# Fitting an antibody to a DUF4258 domain

How can a binder cover a surface that mixes charges, aromatic rings and exposed backbone? Charges need counterparts, rings need nonpolar company, and backbone that loses its water needs new hydrogen bonds. A DUF4258 domain-containing protein from Nitrospirota poses this problem to an antibody Fv.

Target: MEIDAIRTSISKGNFFVTDHALTEGFKDGISVADILHVIQTRKIIDQYPDRKWYLIYGHSADTTPVHVVVDFSAGRSVDIVTTYVPQQDQWIKSQIRKKESARQQGLS

Starting design: VH: QVQLQESGAEVMKPGASVKISCKATGYTFTKYLIEWMKQRPGGGLEYIGEINPQYGIAYYNEKFKGKATFTADTSSNTAYMQLSSLTSEDSAVYYCARSRKVIDYWGQGTTLTVSS VL: DIELTQSPATLSVTPGDSVSLSCRASQSVSSNLHWYQQKSHEPPRLLIKYASTLESGIPSRFSGSGSGTDFTLSINSVETEDFGMYFCGQNSVNPVTFGGGTKLEIK

Backbone model:
Amino acid sequence: MEIDAIRTSISKGNFFVTDHALTEGFKDGISVADILHVIQTRKIIDQYPDRKWYLIYGHSADTTPVHVVVDFSAGRSVDIVTTYVPQQDQWIKSQIRKKESARQQGLS
Amino acid sequence: QVQLQESGAEVMKPGASVKISCKATGYTFTKYLIEWMKQRPGGGLEYIGEINPQYGIAYYNEKFKGKATFTADTSSNTAYMQLSSLTSEDSAVYYCARSRKVIDYWGQGTTLTVSS
Amino acid sequence: DIELTQSPATLSVTPGDSVSLSCRASQSVSSNLHWYQQKSHEPPRLLIKYASTLESGIPSRFSGSGSGTDFTLSINSVETEDFGMYFCGQNSVNPVTFGGGTKLEIK
Repeated sequence: MEIDAIRTSISKGNFFVTDHALTEGFKDGISVADILHVIQTRKIIDQYPDRKWYLIYGHSADTTPVHVVVDFSAGRSVDIVTTYVPQQDQWIKSQIRKKESARQQGLS
Repeated sequence: QVQLQESGAEVMKPGASVKISCKATGYTFTKYLIEWMKQRPGGGLEYIGEINPQYGIAYYNEKFKGKATFTADTSSNTAYMQLSSLTSEDSAVYYCARSRKVIDYWGQGTTLTVSS
Repeated sequence: DIELTQSPATLSVTPGDSVSLSCRASQSVSSNLHWYQQKSHEPPRLLIKYASTLESGIPSRFSGSGSGTDFTLSINSVETEDFGMYFCGQNSVNPVTFGGGTKLEIK
């Protein structure tokens, strides 16, 4: 349901990639095209409990796992907050946050 | 100061095309949408559509698909709207406006007159 | 498309009067309803965003209220500079739509 509204905003150009997301994506070899592909083809796997942020899991063109975090708090507009390759020491199958890494990070 | 400067008034014949420009100053052009509106005599506002200048992605109100085409030139911080196959129904004032989550600044408007 | 119905179409008042303008949506727009003022021969100007948030630089005599489908713009003690057209606009659902406007004119 929320993913359909997010995809609609993306398709209509009402989205912005933050400077932080561009920087983090560059470090991990994630292009804007990869970000958009993940949002268009994958499901939300988590919602951040104290924010209207959504975690979407997918893969880059070369099958590398990718996380995309979007802010949809304003409704019609989507901000891509960050993107990264999920690390195995923090995630099970790139989808389930390990309990110890969640405590160590406090936020993600 | 945020400013959207539109091109000057146009008088066109039916069947022609026109291209209206909207030059942005005073803010980072690629961090906001440019939205386009039509206002006929009598005052009603119609949304034509919008463009994301950073990616060149445009959305059109269904009523204006095939009529309006948007482009943006990030090197000149200018958005453009082309109206094709003009008729007298296209005679109106056309506004560009900046938007991020809400439309907050409008251009001065471009008056288009289509006369036979 | 979401229809926005503004009432009254025209409101004739004397400076110093307080007035309320209505905007009703055909379906809920939550708080994504914004108010614009347009004076003669000028572009629209944002007054109120998100139903009730006053835009920077707008006099405090303007206020907005409502959510969902029923919205009100209030002007406390109208001044001569306030005469003109007032539009509501929604951007909750595509396409963006505007009301037909309320003309505020001197009595």

All structures and binding effects here are computed estimates, with no experiment behind them. Antibody residues carry H: or L: for the heavy or light chain and are numbered sequentially along it; target residues have no prefix. Each trial modifies the working design, the best so far, and is compared with it.

## The CDR-H1 and CDR-H2 face

Q: Trial 1 makes H:L33W in CDR-H1. How does the larger side chain fare?

A: The calculation strongly disfavors it. H:Leu33 rests against Asn14 and the strand residue Phe16, whereas the tryptophan variant has no reliable placement. The indole may be too bulky for this space.

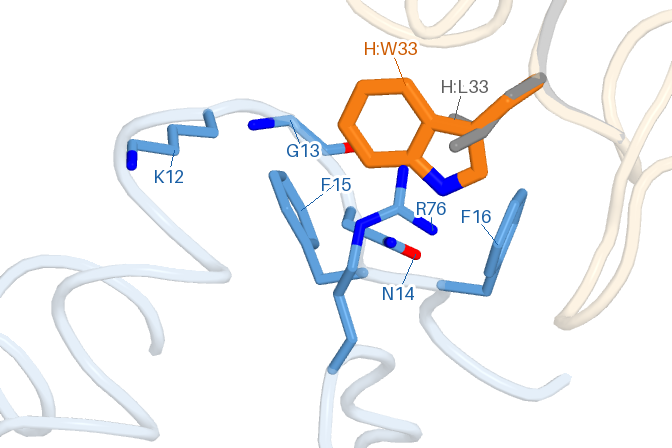
H:L33W is overlaid on the earlier pose near Asn14 and Phe16, with the old side chain gray, the new orange and target residues blue. Each close-up shows one of several predicted models, with close polar atoms joined by dashes; the description keeps to bonds found in a majority of the models.

Q: What happens in trial 2, combining H:L33G, H:E35R, H:Y55D and H:Y59A?

A: The set is strongly disfavored, and no dependable complex emerges. It removes side chains lying against Phe16, Phe15 and Lys12, and turns H:Glu35, a salt-bridge partner of Arg76, positive. Lost packing and repulsion could both contribute.

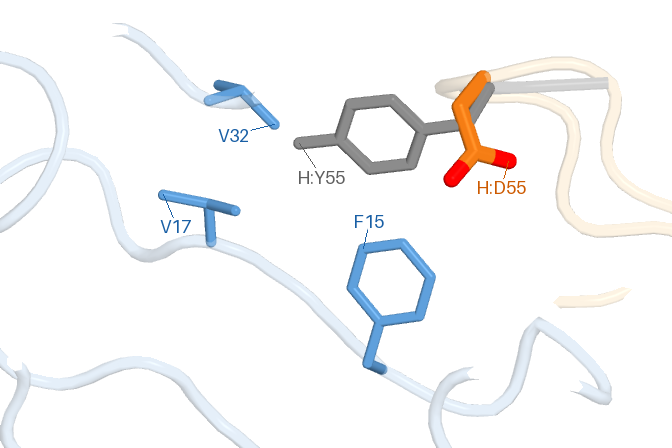
H:Y55D is superimposed on the earlier pose beside Phe15, Val17 and Val32.

Q: Trial 3 pairs H:E50K with H:N52Y in CDR-H2. What follows?

A: This pair is heavily disfavored, leaving the binding geometry uncertain. H:Glu50 normally pairs with Arg76, which lysine would likely repel. Tyrosine also replaces the small H:Asn52 amide that hydrogen-bonds to the backbone of Gly13 and Phe15.

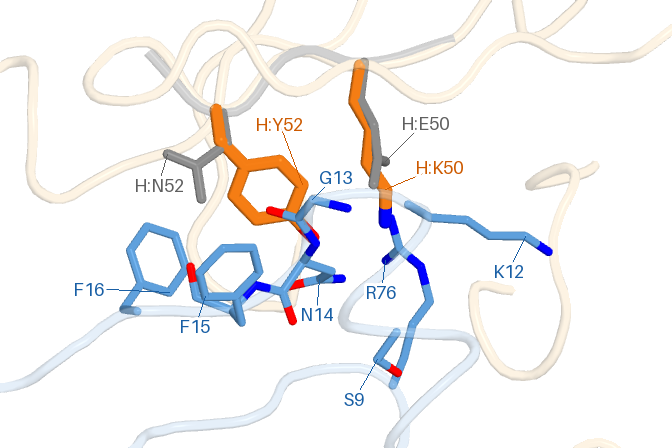
H:E50K and H:N52Y are laid onto the earlier pose near Gly13, Phe15 and Arg76.

Q: How does H:Q54R, in the same loop, do in trial 4?

A: The calculation is essentially indifferent. Neither glutamine nor arginine keeps in contact with the target, so the added charge apparently has nothing to act on. The working design remains the starting one.

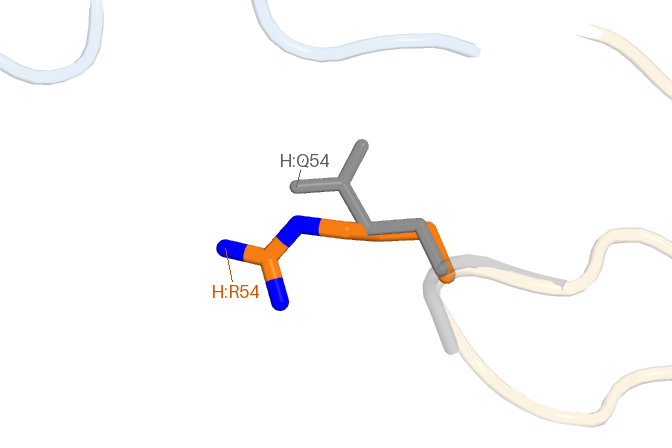
H:Q54R is shown with no target residue near enough to draw.

## CDR-L3 and the surrounding loops

Q: Trial 5 introduces L:N91S and L:S92D in CDR-L3. What is the result?

A: The pair is strongly favored and enters the working design. L:Asn91 leans on Arg76, whereas serine only grazes it and Ala74. Position 92, previously without a lasting contact, now hydrogen-bonds to Arg76, backbone to backbone. L:Asn32 also reaches Ala74 and H:Asn52 reaches Phe16, while H:Ile57 leaves Phe15. The loop may settle better, though neither substitution can be credited alone.

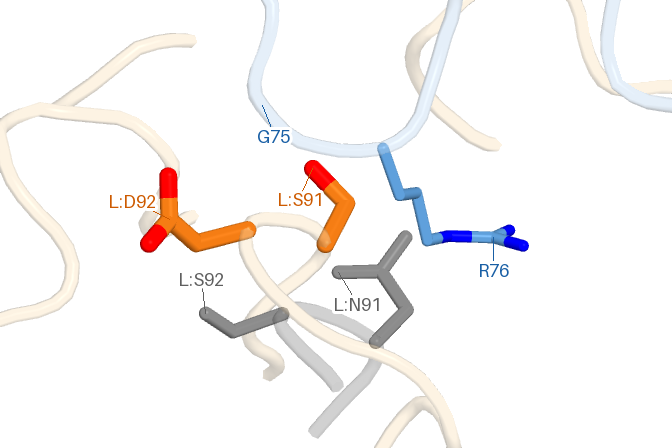
L:N91S and L:S92D appear beside Gly75 and Arg76.

Q: What does H:N52L do in trial 6?

A: It is strongly disfavored by the calculation, which cannot place the variant confidently. Leucine resembles asparagine in size but cannot make its side-chain hydrogen bonds to the Gly13 and Phe15 backbone. Tested alone, it suggests that the amide matters.

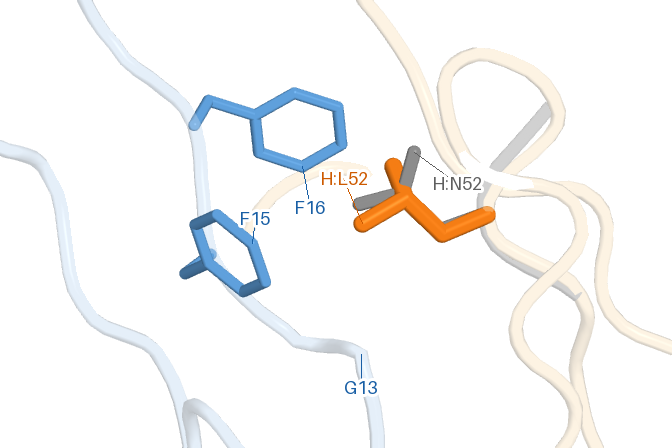
H:N52L is overlaid on the earlier pose near Gly13, Phe15 and Phe16.

Q: Trial 7 brings together H:E50L, H:I57P, L:N32S and L:V96I. How do they fare?

A: The combination is disfavored. H:Leu50 touches Gly13 but gives up the Arg76 salt bridge, H:Pro57 keeps Gly13 but loses Lys12, and L:Ser32 only brushes Ala74 and Gly75. L:Ile96 meets Arg76 as valine does. New contacts from H:Tyr55 to Val17 and L:Asn94 to Asn14 apparently fail to compensate.

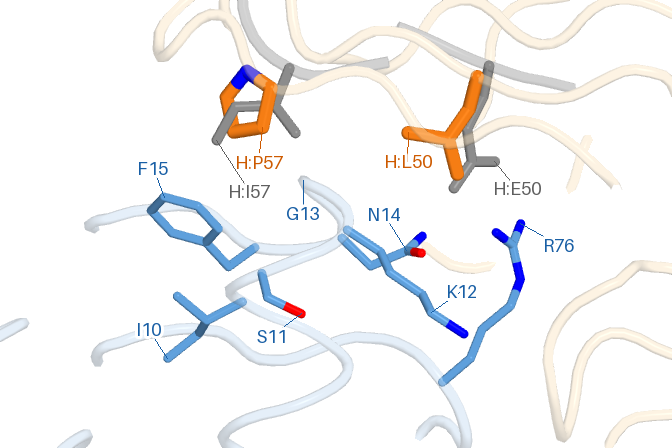
H:I57P and H:E50L are shown near Lys12, Gly13 and Arg76.

Q: What comes of H:K31L, H:Y32R, H:Y55Q and H:Y59N in trial 8?

A: Together they are strongly disfavored, with no trustworthy arrangement of the complex. The H:Lys31 salt bridge to Asp19 goes, as do the rings against Phe15 and Lys12. H:Tyr32 only skims Phe16 beforehand. The separate costs cannot be distinguished.

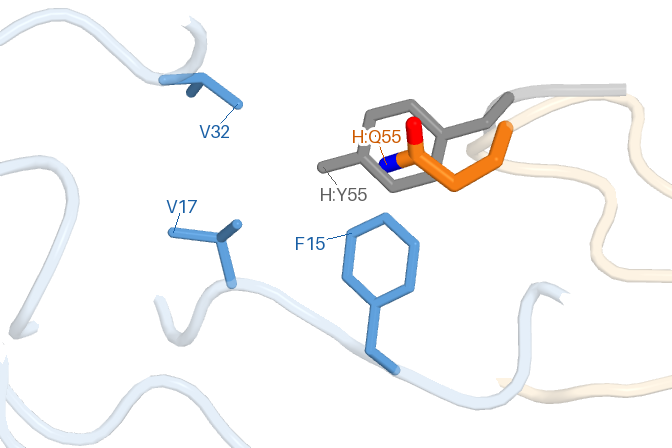
H:Y55Q is shown with Phe15, Val17 and Val32.

Q: Trial 9 shortens one CDR-H2 side chain with H:I57A. What is the effect?

A: The calculation disfavors it. Isoleucine covers Lys12 and Gly13, at the end of a target helix, and alanine hardly reaches them. Although H:Glu50 gains a hydrogen bond to Asn14, the lost nonpolar coverage probably matters more.

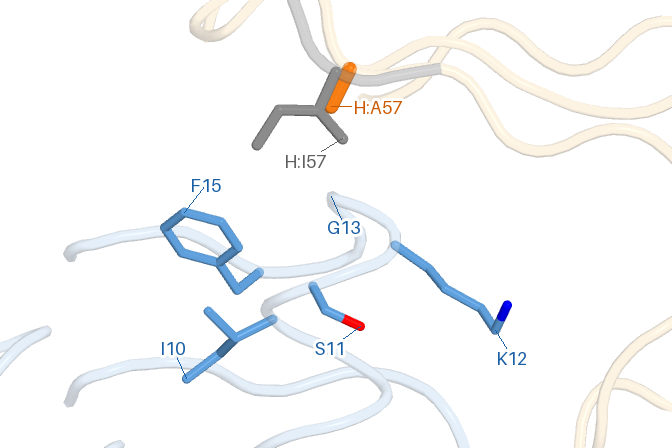
H:I57A appears next to Lys12, Gly13 and Phe15.

## CDR-H3 and CDR-L3

Q: How does trial 10 turn out, with H:R100Y in CDR-H3?

A: Tyrosine is favored and is carried forward. Arginine lies against Phe16 and forms a salt bridge with Asp79. Tyrosine contacts both and hydrogen-bonds to Asp79, while H:Lys101 fits against Ser77 and Asp79, and H:Asn52 loses Phe16. A ring with a hydroxyl plausibly suits these aromatic and acidic strand residues, especially with lysine still supplying a charge.

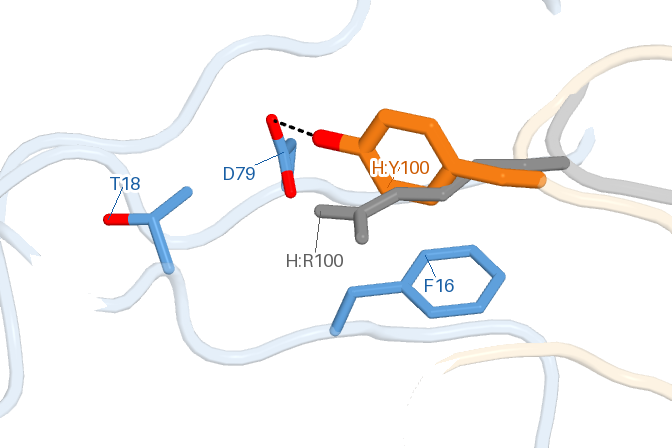
H:R100Y is shown with Phe16, Thr18 and Asp79.

Q: Trial 11 combines H:L33N, H:K101H, L:S91P and L:N94W. What happens?

A: The calculation favors the set, and all four join the working design. H:Asn33 keeps leucine's Phe16 contact and adds a hydrogen bond to the Gly13 backbone. H:His101 stays against Ala74 and Ser77, trading lysine's salt bridges with Asp71 and Asp79 for a hydrogen bond to Asp79. L:Pro91 bonds to Arg76 through its own backbone, where serine makes only glancing contact.

L:Trp94 gives up asparagine's hydrogen bond to Arg76 for one to Ser9, and spreads across Ser9, Lys12, Asn14 and Arg76. Elsewhere, H:Tyr55 gains Val32 and H:Ile57 regains Phe15, while L:Asn32 leaves Ala74 and L:Val96 leaves Arg76. The gain belongs to the group.

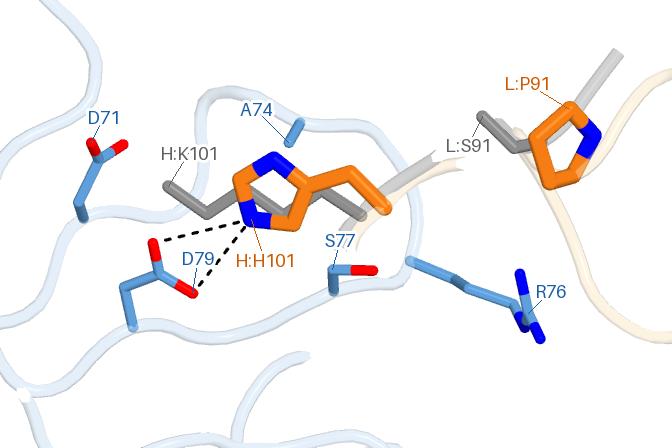
H:K101H and L:S91P are shown near Ala74, Arg76, Ser77 and Asp79.

Q: What if trial 12 makes L:W94D alone?

A: Aspartate is disfavored. It forms salt bridges with Lys12 and Arg76 but abandons Ser9 and Asn14, and H:Glu50 loses its bond to Asn14. New hydrogen bonds from H:His101 and L:Asn32 do not rescue it. The indole's broad coverage seems worth more than charge pairing here.

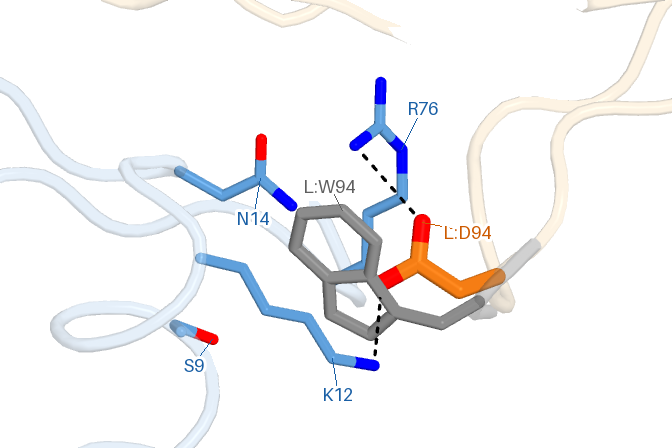
L:W94D is shown among Ser9, Lys12, Asn14 and Arg76.

Q: Where do H:N52I, H:S99W, L:P91D and L:W94E lead in trial 13?

A: They are strongly disfavored, yielding no credible bound structure. The backbone-binding H:Asn52 amide and the L:Trp94 ring both disappear. Tryptophan replaces a serine that just brushes Phe16, and aspartate replaces the proline bonded to Arg76. The H:Asn52 loss echoes trial 6, but any of these could contribute.

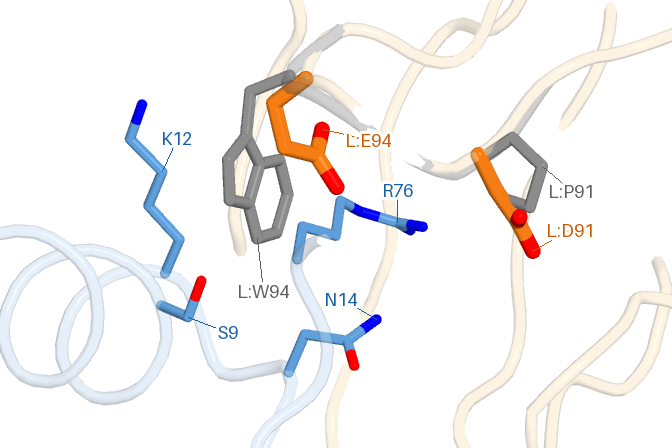
L:W94E and L:P91D are superimposed on the earlier pose near Lys12, Asn14 and Arg76.

Q: Trial 14 pairs H:H101K with L:W94I. How do they compare?

A: The calculation strongly disfavors them and finds no convincing placement. Histidine's contacts with Ala74, Ser77 and Asp79 are at stake, though lysine serves there in earlier designs. Isoleucine lacks tryptophan's reach and its donor for Ser9. Since the complex holds with Asn or Asp at L:94, these contacts do not fully explain so large a drop.

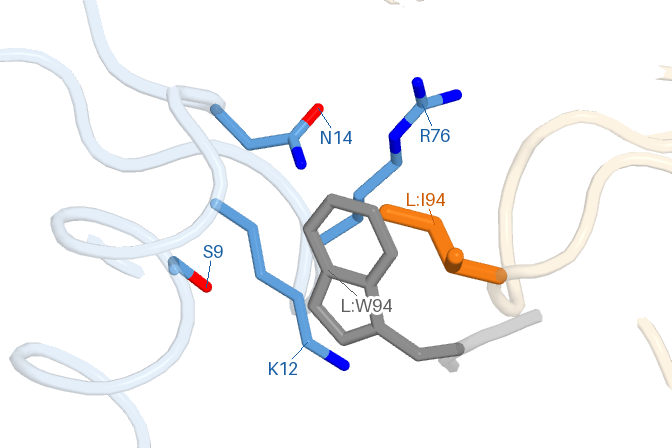
L:W94I appears with Ser9, Lys12, Asn14 and Arg76.

## Across the heavy-chain loops

Q: What do H:Y55R and H:H101N do in trial 15?

A: This pair is strongly disfavored, and its position on the target is unresolved. Arginine replaces the ring against nonpolar Phe15 and Val32, while the shorter asparagine may struggle to reach Asp79. Either could be responsible.

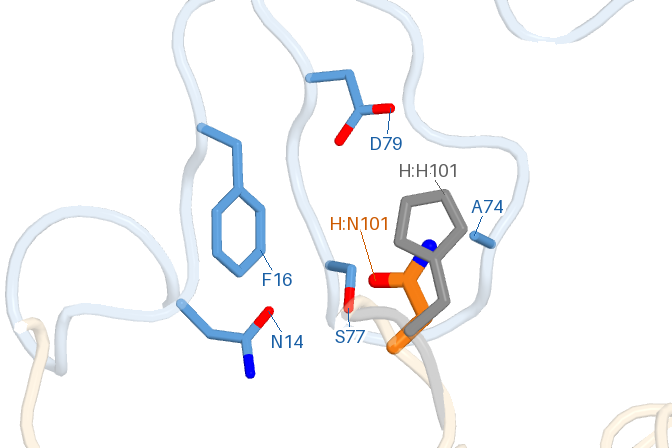
H:H101N is laid onto the earlier pose near Ala74, Ser77 and Asp79.

Q: Trial 16 makes H:K31R and H:Y59R. What is the outcome?

A: The calculation heavily disfavors them, giving no reliable complex. Arginine could in principle preserve the H:Lys31 salt bridge with Asp19. At H:59 it replaces a ring lying against Lys12 with a like charge, a plausible but unisolated cause.

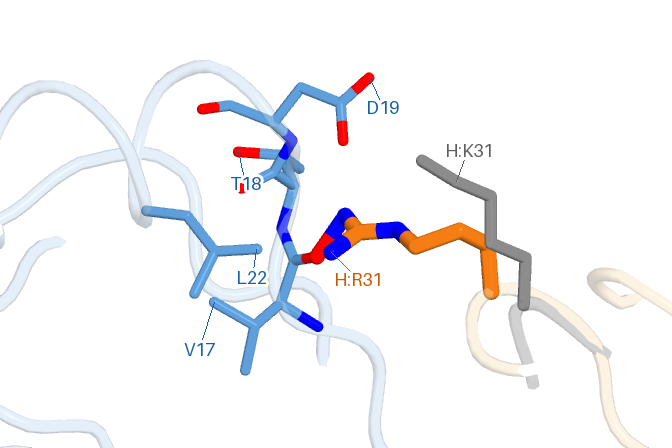
H:K31R is shown near Thr18, Asp19 and Leu22.

## The whole interface

The best design comes from trial 11. Relative to the start it carries H:L33N, H:R100Y, H:K101H, L:N91P, L:S92D and L:N94W, and is strongly favored, with a confidently modeled interface.

Final design: VH: QVQLQESGAEVMKPGASVKISCKATGYTFTKYNIEWMKQRPGGGLEYIGEINPQYGIAYYNEKFKGKATFTADTSSNTAYMQLSSLTSEDSAVYYCARSYHVIDYWGQGTTLTVSS VL: DIELTQSPATLSVTPGDSVSLSCRASQSVSSNLHWYQQKSHEPPRLLIKYASTLESGIPSRFSGSGSGTDFTLSINSVETEDFGMYFCGQPDVWPVTFGGGTKLEIK

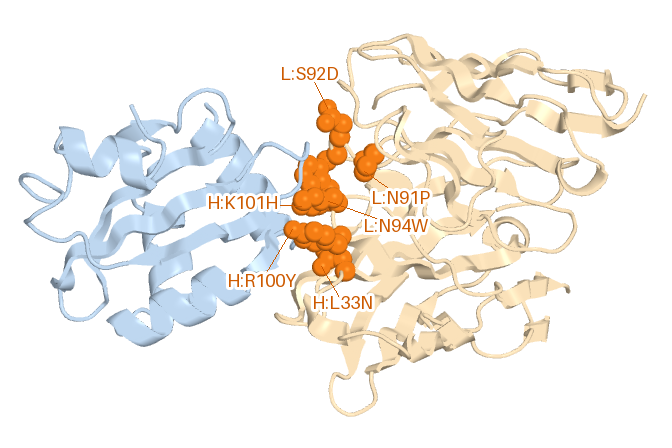
The final complex shows the target in pale blue, the binder in pale orange and changed side chains as orange spheres.

The predictions favor surrounding Arg76 with acidic H:Glu35 and H:Glu50 and the backbone of L:Pro91 and L:Asp92. Small amides at H:33 and H:52 suit the exposed backbone around Gly13. H:Tyr100 and H:His101 offer Asp79 hydrogen bonds from rings, and H:Lys31 pairs with Asp19. Broad coverage comes from L:Trp94 over Ser9, Lys12 and Asn14, and from H:Tyr55, H:Ile57 and H:Tyr59 along Lys12, Gly13 and Phe15.

Single substitutions give the firmest guidance: the predictions favor tyrosine over arginine at H:100, and avoiding tryptophan at H:33, leucine at H:52, alanine at H:57 and aspartate at L:94. Combined trials suggest, less certainly, keeping the CDR-H2 tyrosines and keeping positive charges away from Arg76 and Lys12.